# Mutational analysis of a minibinder against a RelE/ParE family toxin

The target was a type II toxin-antitoxin system RelE/ParE family toxin from Limosilactobacillus, possibly a single domain of it: MKNYQIGFRGAAKRDVDNLYQYLIHKFNKQTADKVSGSLKHSIERLSAMPGLGKDAAELSELLAGYRFLPLKRNTVFYRVHDDKQLVEILRIYDNRMDIIAHLLNDR

The starting design was a 68-residue minibinder: MLKYLKEVLKKLEKMSREERREYLLKNGKEIKKRIYKQGDYMSLIIFLFVPDVYADPEFAKDEFEENQ

Here is the predicted structure of the unmutated complex.
């Protein structure tokens, strides 16, 4: 069947790199490879199934044209370009509340 | 679920891009705190993405030109 190309915007590449470096420093290379590999495999599913994620337009017209894919550890924001057969990965956020809380709290 | 986030998004829909940027700079921290207290991590993640979309002019450019 049709397979979409997967492209990463610079911010998404940085998100992946930051995750990998965090995992190496916190744990080890083996863990980092496993967790990052699992994330990459999940994203690769979008190549065959670009509509797998949720349509962000259902939340607001401001987000029309964007989709997001909630995974076990991360949430991936992306855009589908049907005319180019391209899935553009925009951002990859961590689902952990303590990491999110750190970004929000200035205590 | 997502209730407060949707209220914020509806308010932003009525603003110009410059008004949204100013509003989010002024109010974003308090909005994030309220969402966090509700325990709705998905709303927090989506709200973090919103500033990237509407505060960054490069995100607002023609989508097709950025990837061609």
């Amino acid at each position: 069947m049709k397979n979409y190309q997967i492209g990463f915007r610079g911010a998404a590449k940085r998100d992946v790199d930051n995750l990998y470096q965090y995992l190496i420093h916190k744990f080890n290379k083996q863990t980092a490879d496993k967790v990052s590999g699992s994330l990459k495999h999940s994203i690769e599913r979008l190549s065959a199934m670009p509509g797998l994620g949720k349509d962000a337009a259902e939340l607001s017209e401001l987000l029309a044209g964007y989709r997001f894919l909630p995974l076990k550890r991360n949430t991936v924001f992306y855009r589908v370009h049907d005319d180019k057969q391209l899935v553009e990965i925009l951002r990859i956020y961590d689902n952990r509340m303590d990491i999110i809380a750190h970004l929000l709290n200035d205590r | 679920m997502l209730k407060y986030l949707k209220e914020v998004l509806k308010k932003l829909e009525k603003m110009s891009r410059e008004e949204r940027r100013e509003y989010l700079l002024k109010n974003g921290k308090e909005i994030k705190k309220r969402i966090y207290k509700q325990g709705d991590y998905m709303s927090l993640i989506i709200f973090l993405f919103v500033p990237d979309v509407y505060a960054d002019p490069e995100f607002a450019k023609d989508e097709f030109e950025e990837n061609q």

The site centred on target strands bearing Phe68, Thr75, Phe77, Leu90, Arg91 and Tyr93. It was flanked by the target's Leu59 and a loop carrying Leu62, Leu63 and Tyr66, and by a target helix bearing Met97, Ile100 and Ala101. The starting binder laid its third helix across this largely hydrophobic surface, with its other helices at the margins.

All structures and outcomes described here were computed, and no affinity was measured. Each variant was made from the running best, initially the starting design, and compared with it.

## L48K/E63D

The predicted binding outlook for L48K/E63D was strongly negative. Binder Leu48 had rested against target Tyr93, and binder Glu63 had formed a salt bridge with target Arg79. The variant could not be placed reliably on the target. Lysine may have brought charge into a nonpolar contact, or the shorter aspartate may have fallen short of the arginine.

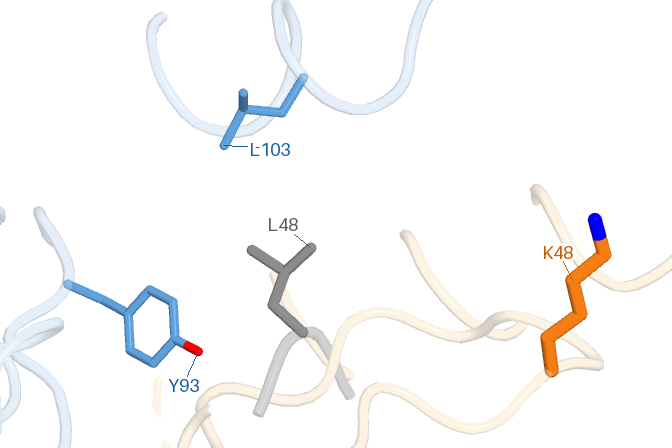
L48K is shown near target Tyr93 and Leu103, overlaid on the earlier design's pose, with the old side chain gray, the new one orange and target residues blue. Here and below, any dashes link polar atoms that lie close in one sampled model; only those that persist from model to model count as bonds in the text.

## F49W/D52Q

Once F49W/D52Q was in the sequence, predicted affinity was lower. Binder Phe49, in the third helix, had lain among target Leu63, Tyr66, Phe77, Leu90, Arg91 and Tyr93. Tryptophan kept these neighbours except Leu63. Binder Gln52 hydrogen-bonded to target Arg91 and Tyr93 but, being neutral, lost the salt bridge that Asp52 had made with the arginine. Either the larger ring or the missing charge could have been responsible.

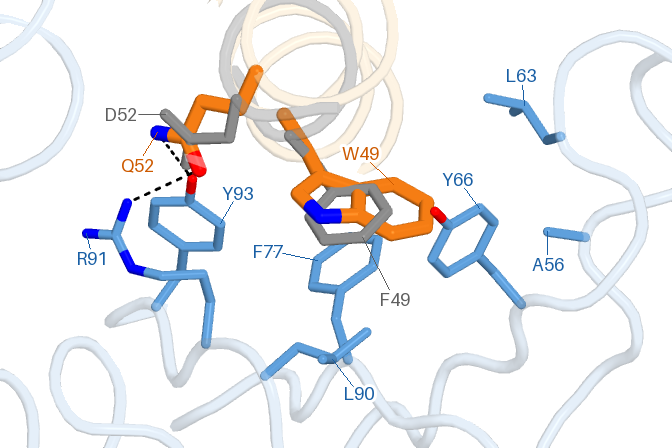
F49W and D52Q are shown with target Leu63, Tyr66, Phe77, Leu90, Arg91 and Tyr93.

## R20A/K33R

R20A/K33R yielded a binder expected to grip the target far less firmly than the running best. In the binder's second helix, Arg20 had leaned on target Leu62, while Lys33 only grazed target Leu104. No dependable bound structure emerged. Alanine would remove the long side chain covering Leu62, which seemed more disruptive than exchanging one basic residue for another, although the effects were not separated.

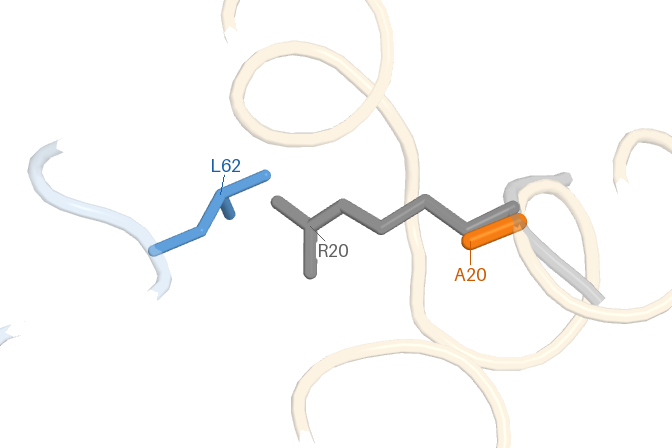
R20A is shown beside target Leu62, superimposed on the earlier design's pose.

## L12R/K33I

With L12R/K33I, modelled binding became much worse. Binder Leu12 and Lys33 had only brushed target Leu62 and Leu104, respectively, and the variant's placement was uncertain. Such faint contacts did not explain the result. Exchanging nonpolar and charged residues may instead have disturbed the packing of the binder's own helices.

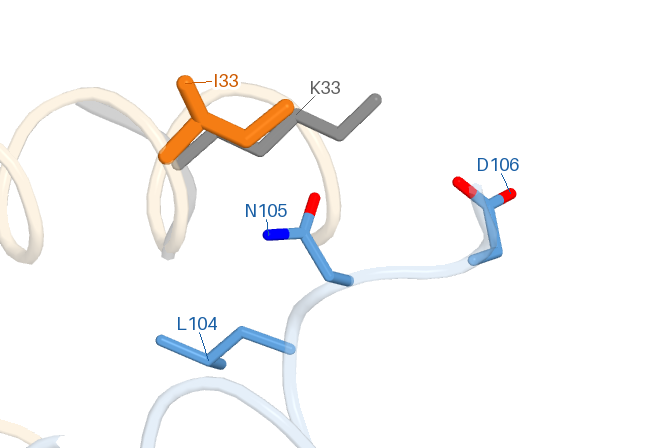
K33I is shown on the earlier design's pose with target Leu104, Asn105 and Asp106.

## L2I/F59Y

For the binder in complex with the target, L2I/F59Y was predicted to reduce affinity. Near the binder's N-terminus, Leu2 had been marginally in touch with target Leu59, and isoleucine made no lasting contact. In the fourth helix, binder Phe59 had sat against target Arg9 and Leu90. Tyrosine retained Arg9 but traded Leu90 for target Ala11, suggesting that the added hydroxyl shifted the ring.

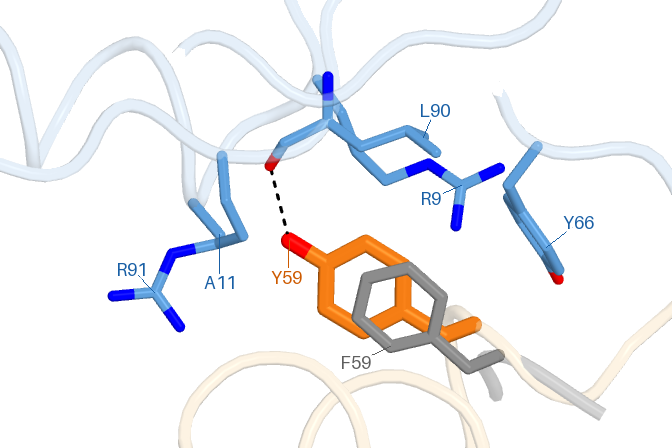
F59Y is shown with target Arg9, Ala11, Tyr66, Leu90 and Arg91.

## E13L/F49K

If E13L/F49K was introduced, the binder was expected to bind far worse. Binder Glu13, in the first helix, had hydrogen-bonded to target Ser60 and the backbone of target Glu61, despite lying near the latter's negative charge. Leucine could make neither bond. Lysine at binder position 49 would put a charge in the hydrophobic pocket beside target Arg91, a plausible reason why no convincing complex was obtained.

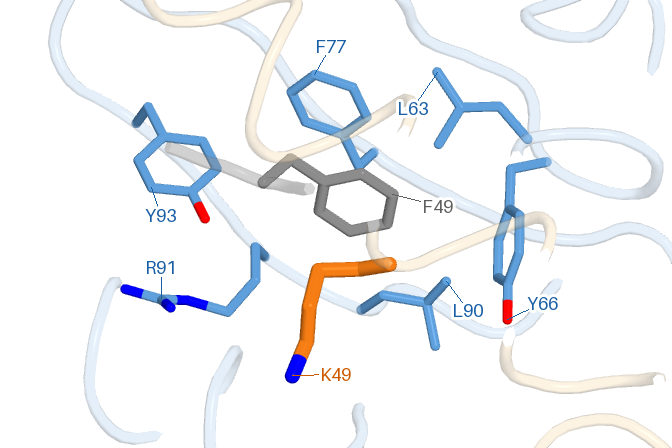
F49K is laid onto the earlier design's pose among target Leu63, Tyr66, Phe77, Leu90, Arg91 and Tyr93.

## L9I/I46V

The computed outlook for L9I/I46V was negative. Binder Leu9 had touched target Leu59 and Ser60, whereas isoleucine touched Ser60 and Leu62. Shortening binder Ile46 to valine preserved its contact with target Leu59 but lost target Phe68. Binder Glu13 also lost its hydrogen bonds to the target loop, so these conservative mutations may together have loosened that flank.

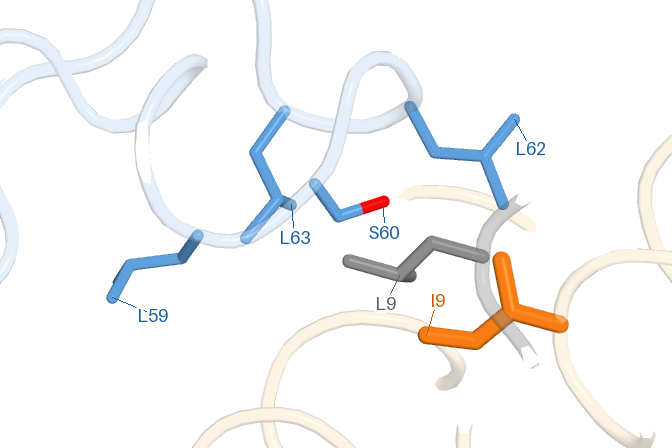
L9I is shown with target Leu59, Ser60, Leu62 and Leu63.

## M42I/F49W

With M42I/F49W in the sequence, modelled affinity fell. Binder Met42 had reached target Phe68 and Pro70, but the shorter, branched isoleucine reached only Pro70. Binder Trp49 retained just target Tyr66 and Phe77, and binder Tyr54 lost its hydrogen bond to the backbone of target Leu62. Both Trp49 variants had now fared worse and lost target Leu63, consistent with a ring too bulky to seat well.

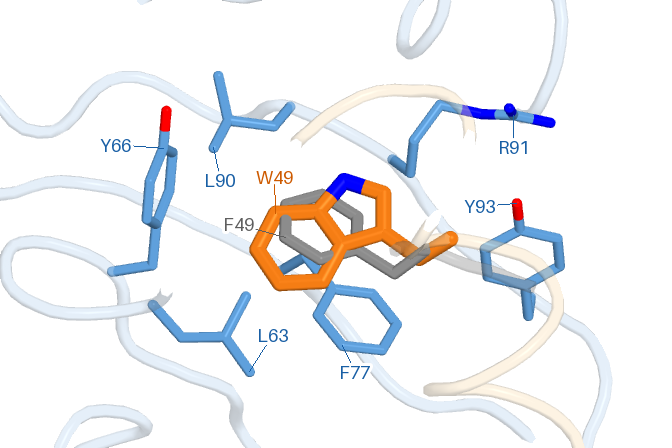
F49W is shown among target Leu63, Tyr66, Phe77, Leu90, Arg91 and Tyr93.

## E13L/E66K

E13L/E66K produced a binder with a much weaker predicted grip than the running best. Leucine again removed the hydrogen-bonding group of binder Glu13, while binder Glu66, in the C-terminal tail, had made no persistent target contact. The variant's binding mode was unresolved. Lost bonds to the target loop or the charge reversal in the tail could have contributed, but neither was isolated.

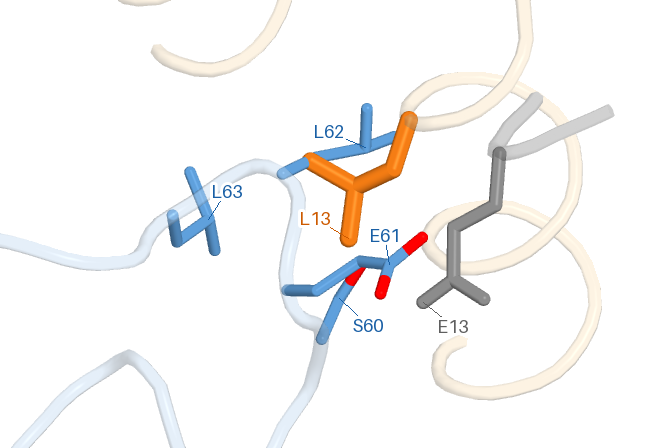
E13L is overlaid on the earlier design's pose beside target Ser60, Glu61, Leu62 and Leu63.

## L9F/Y41S

When it came to L9F/Y41S, predicted binding improved, and the variant became the running best. Binder Phe9 exchanged the leucine's contact with target Leu59 for one with Leu62. Early in the third helix, Ser41 kept the tyrosine's contact with target Met97 but not Asn95. Binder Leu48 gained target Ile100 and Leu103, and binder Lys32 hydrogen-bonded to the Leu103 backbone. Although some contacts were lost, removing the bulky tyrosine may have let this side settle differently.

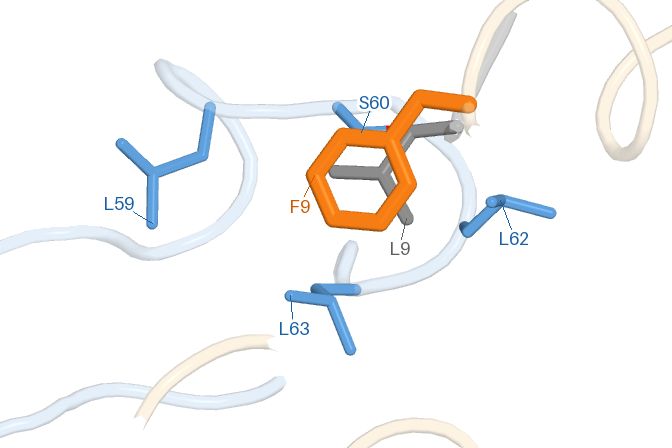
L9F is shown with target Leu59, Ser60, Leu62 and Leu63.

## F9L/P51A

In the modelled complex, F9L/P51A enhanced affinity, and both mutations were carried forward. The restored binder Leu9 kept target Leu62 but not Ser60, indicating that phenylalanine was dispensable. Neither proline nor alanine at binder position 51 made steady contact with the target. Alanine, however, restores a backbone hydrogen-bond donor and may have regularised the third helix. Binder Ser41 also gained a hydrogen bond to the backbone of target Asn95.

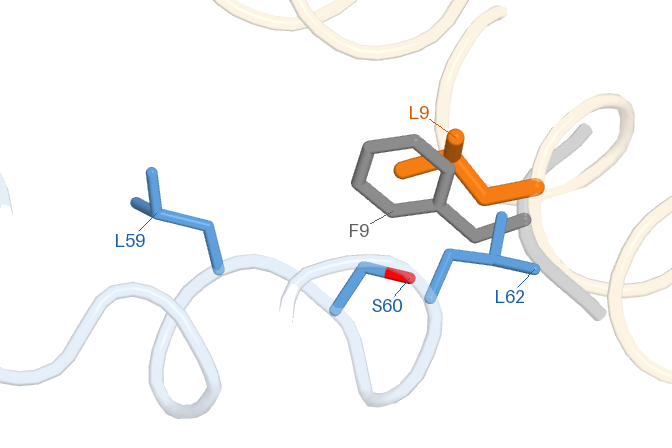
F9L is shown with target Leu59, Ser60 and Leu62.

## E13L/V53R

If E13L/V53R was made, the binder was predicted to bind about equally well, and the running best was retained. Binder Leu13 kept target Leu62, losing the hydrogen bond to target Ser60 along with the repulsion from Glu61. Binder Arg53 preserved the valine's contact with target Tyr66 and added a hydrogen bond to it. Gains and losses may have cancelled. In this setting, at least, binder Glu13 was replaceable.

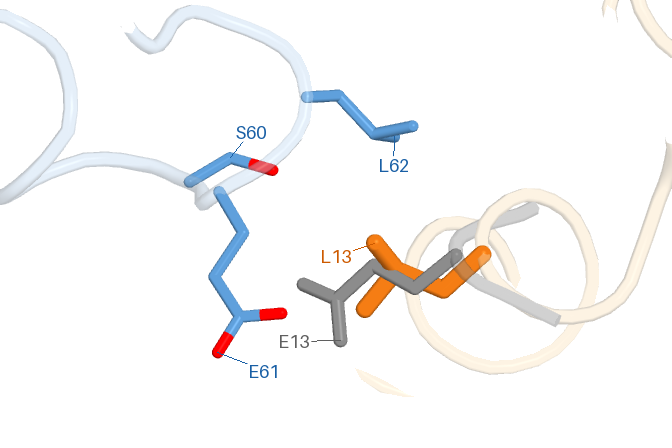
E13L is shown with target Ser60, Glu61 and Leu62.

## R20A/F49H

For R20A/F49H, the predicted outlook was markedly negative. Binder Ala20 no longer reached target Leu62. Binder His49 kept the phenylalanine's backbone hydrogen bond to target Tyr93 and much of its packing, but lost target Tyr66 and Arg91. A polar ring probably suited this hydrophobic pocket poorly. Both variants containing R20A had also fared far worse, so the histidine could not be held solely responsible.

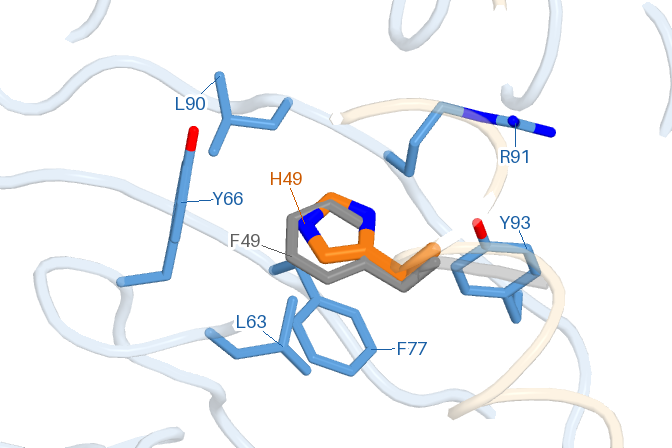
F49H is shown among target Leu63, Tyr66, Phe77, Leu90, Arg91 and Tyr93.

## M1R/F59Y

Once M1R/F59Y was introduced, computed affinity dropped. Binder Met1 had lain against target Leu59, a nonpolar contact that arginine did not maintain. Binder Tyr59 lost the phenylalanine's contact with target Tyr66, but gained target Ala11 and Arg91 and hydrogen-bonded to the Leu90 backbone. These additions did not rescue the variant. Tyrosine may have been a poor fit, although both its appearances coincided with an N-terminal mutation.

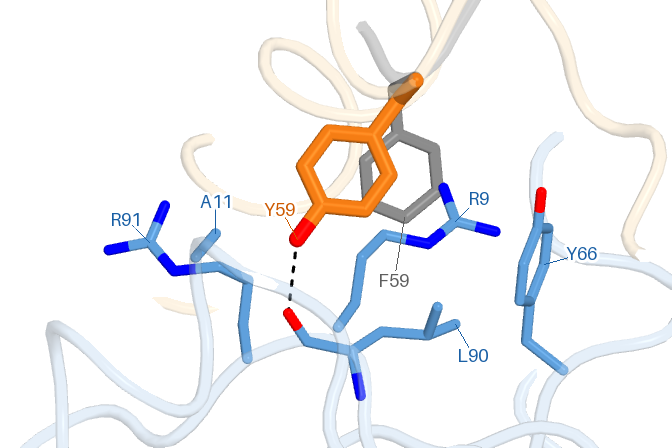
F59Y is shown beside target Arg9, Ala11, Tyr66, Leu90 and Arg91.

## F49M/F59H

F49M/F59H yielded a binder predicted to hold the target more firmly, and it became the running best. Binder Met49 kept target Leu63, Phe77 and Tyr93, and reached Leu59 and Phe68 in place of Tyr66, Leu90 and Arg91. Its flexible, nonpolar chain may have followed the pocket better than a rigid ring. Binder His59 stayed against target Arg9 and Leu90 and added a hydrogen bond to Arg9. Binder Val50 and Val53 also gained target Leu62 and Phe77, respectively. The benefit could not be assigned to either mutation alone.

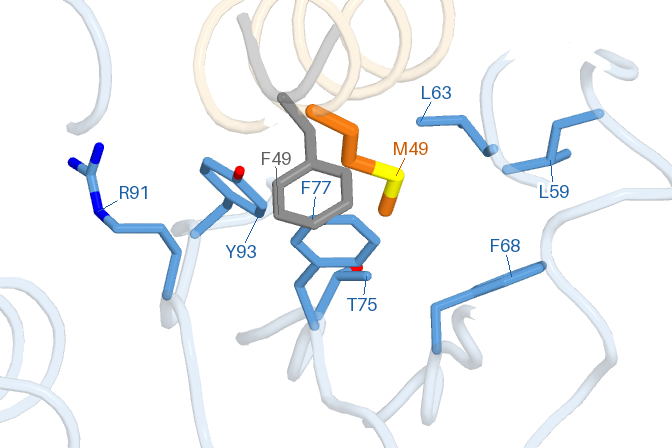
F49M is shown with target Leu59, Leu63, Phe68, Thr75, Phe77, Arg91 and Tyr93.

## R20Y/I46Y

With R20Y/I46Y, binding was predicted to worsen. Binder Tyr20 touched target Leu62 as arginine had, and binder Tyr46 added target Phe68 to the isoleucine's contact with Leu59. However, binder Met49 lost target Leu59, and binder Leu9 and Val50 lost target Leu62. The new rings may have crowded out neighbours that had been packing well.

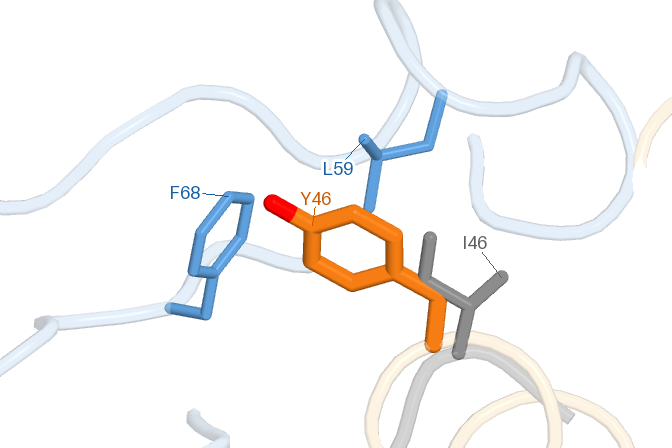
I46Y is shown with target Leu59 and Phe68.

## L9Q/Y54L

For the modelled complex, L9Q/Y54L was a strongly affinity-reducing change. Binder Leu9 and Tyr54 had both lain against target Leu62, with the tyrosine also hydrogen-bonding to its backbone. Polar Gln9 merely skimmed the loop, and Leu54 made no sustained contact. Binder Arg20 lost target Leu62 as well, suggesting that the cluster enclosing this leucine had come apart.

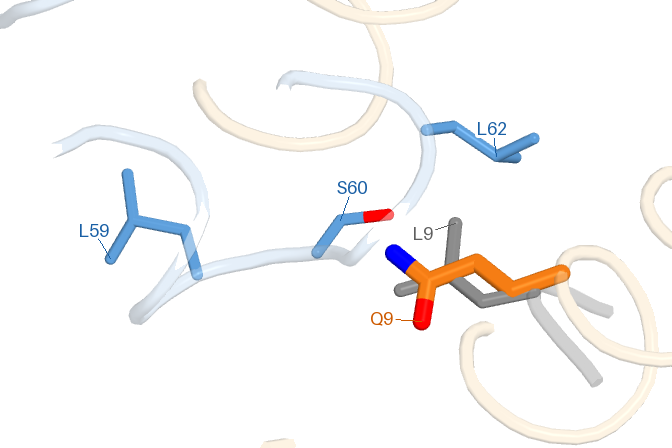
L9Q is shown with target Leu59, Ser60 and Leu62.

## S41I/E66N

If S41I/E66N was made, the binder was expected to bind about as well as before, so neither mutation was kept. Binder Ile41 gave up the serine's hydrogen bond to the backbone of target Asn95 but nestled against target Asn95, Met97 and Ile100, plausibly an even exchange. In the binder's tail, Asn66 lost only the glutamate's fleeting contact with target His81.

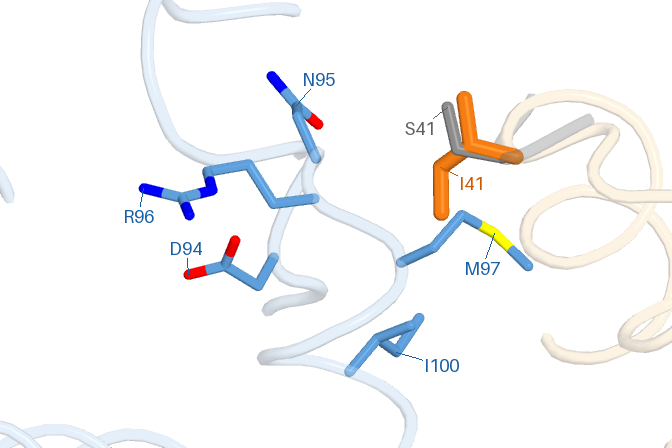
S41I is shown with target Asp94, Asn95, Arg96, Met97 and Ile100.

## Y36W/M49V

The modelled outlook for Y36W/M49V was negative. In the binder's second helix, Trp36 met target Met97 and Ala101 just as tyrosine had. Binder Val49 retained target Leu63, Phe77 and Tyr93 but no longer reached Leu59 or Phe68, and binder Asp52 lost its hydrogen bond to Tyr93. Valine, though hydrophobic, was probably too short to fill the pocket.

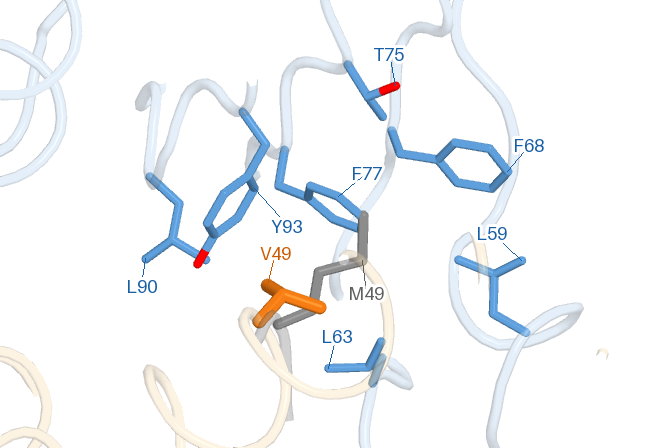
M49V is shown with target Leu59, Leu63, Phe68, Thr75, Phe77, Leu90 and Tyr93.

## The final design and the target's preferences

The best design overall was the F49M/F59H variant, which differed from the start by Y41S/F49M/P51A/F59H. Its interface was modelled with confidence, and its predicted binding was far better than that of the starting design.

Its sequence was: MLKYLKEVLKKLEKMSREERREYLLKNGKEIKKRIYKQGDSMSLIIFLMVADVYADPEHAKDEFEENQ

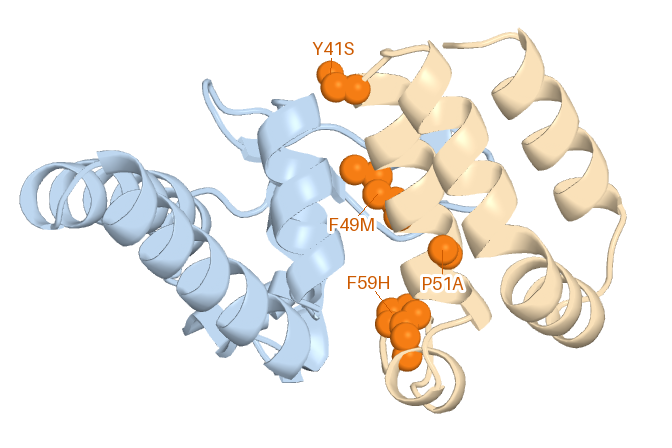
The whole final complex is shown with the target pale blue, the binder pale orange and the side chains that differ from the start as orange spheres.

Because mutations were made in pairs, preferences at individual positions remained inferences. The predictions favoured an interface carried by a proline-free third helix, with a long, flexible, nonpolar side chain at binder position 49 reaching target Leu59, Leu63, Phe68, Phe77 and Tyr93. Methionine featured in the best design, whereas variants with tryptophan, valine, histidine or lysine there all lost ground. Around it, the models favoured aliphatic binder residues at 45, 46 and 48, and Asp52 paired with target Arg91 and Tyr93.

On the flank, the predictions favoured enclosing target Leu62 with a hydrophobic residue at binder position 9, Arg20, Val50 and Tyr54, the last also bonding to the target backbone. At the rim, they favoured histidine at binder position 59 beside target Arg9, and accepted either serine or isoleucine at 41 beside target Met97. The changes they argued against were burying charge in the hydrophobic centre, stripping the cover from target Leu62, and adding bulky rings that gained contacts at their neighbours' expense.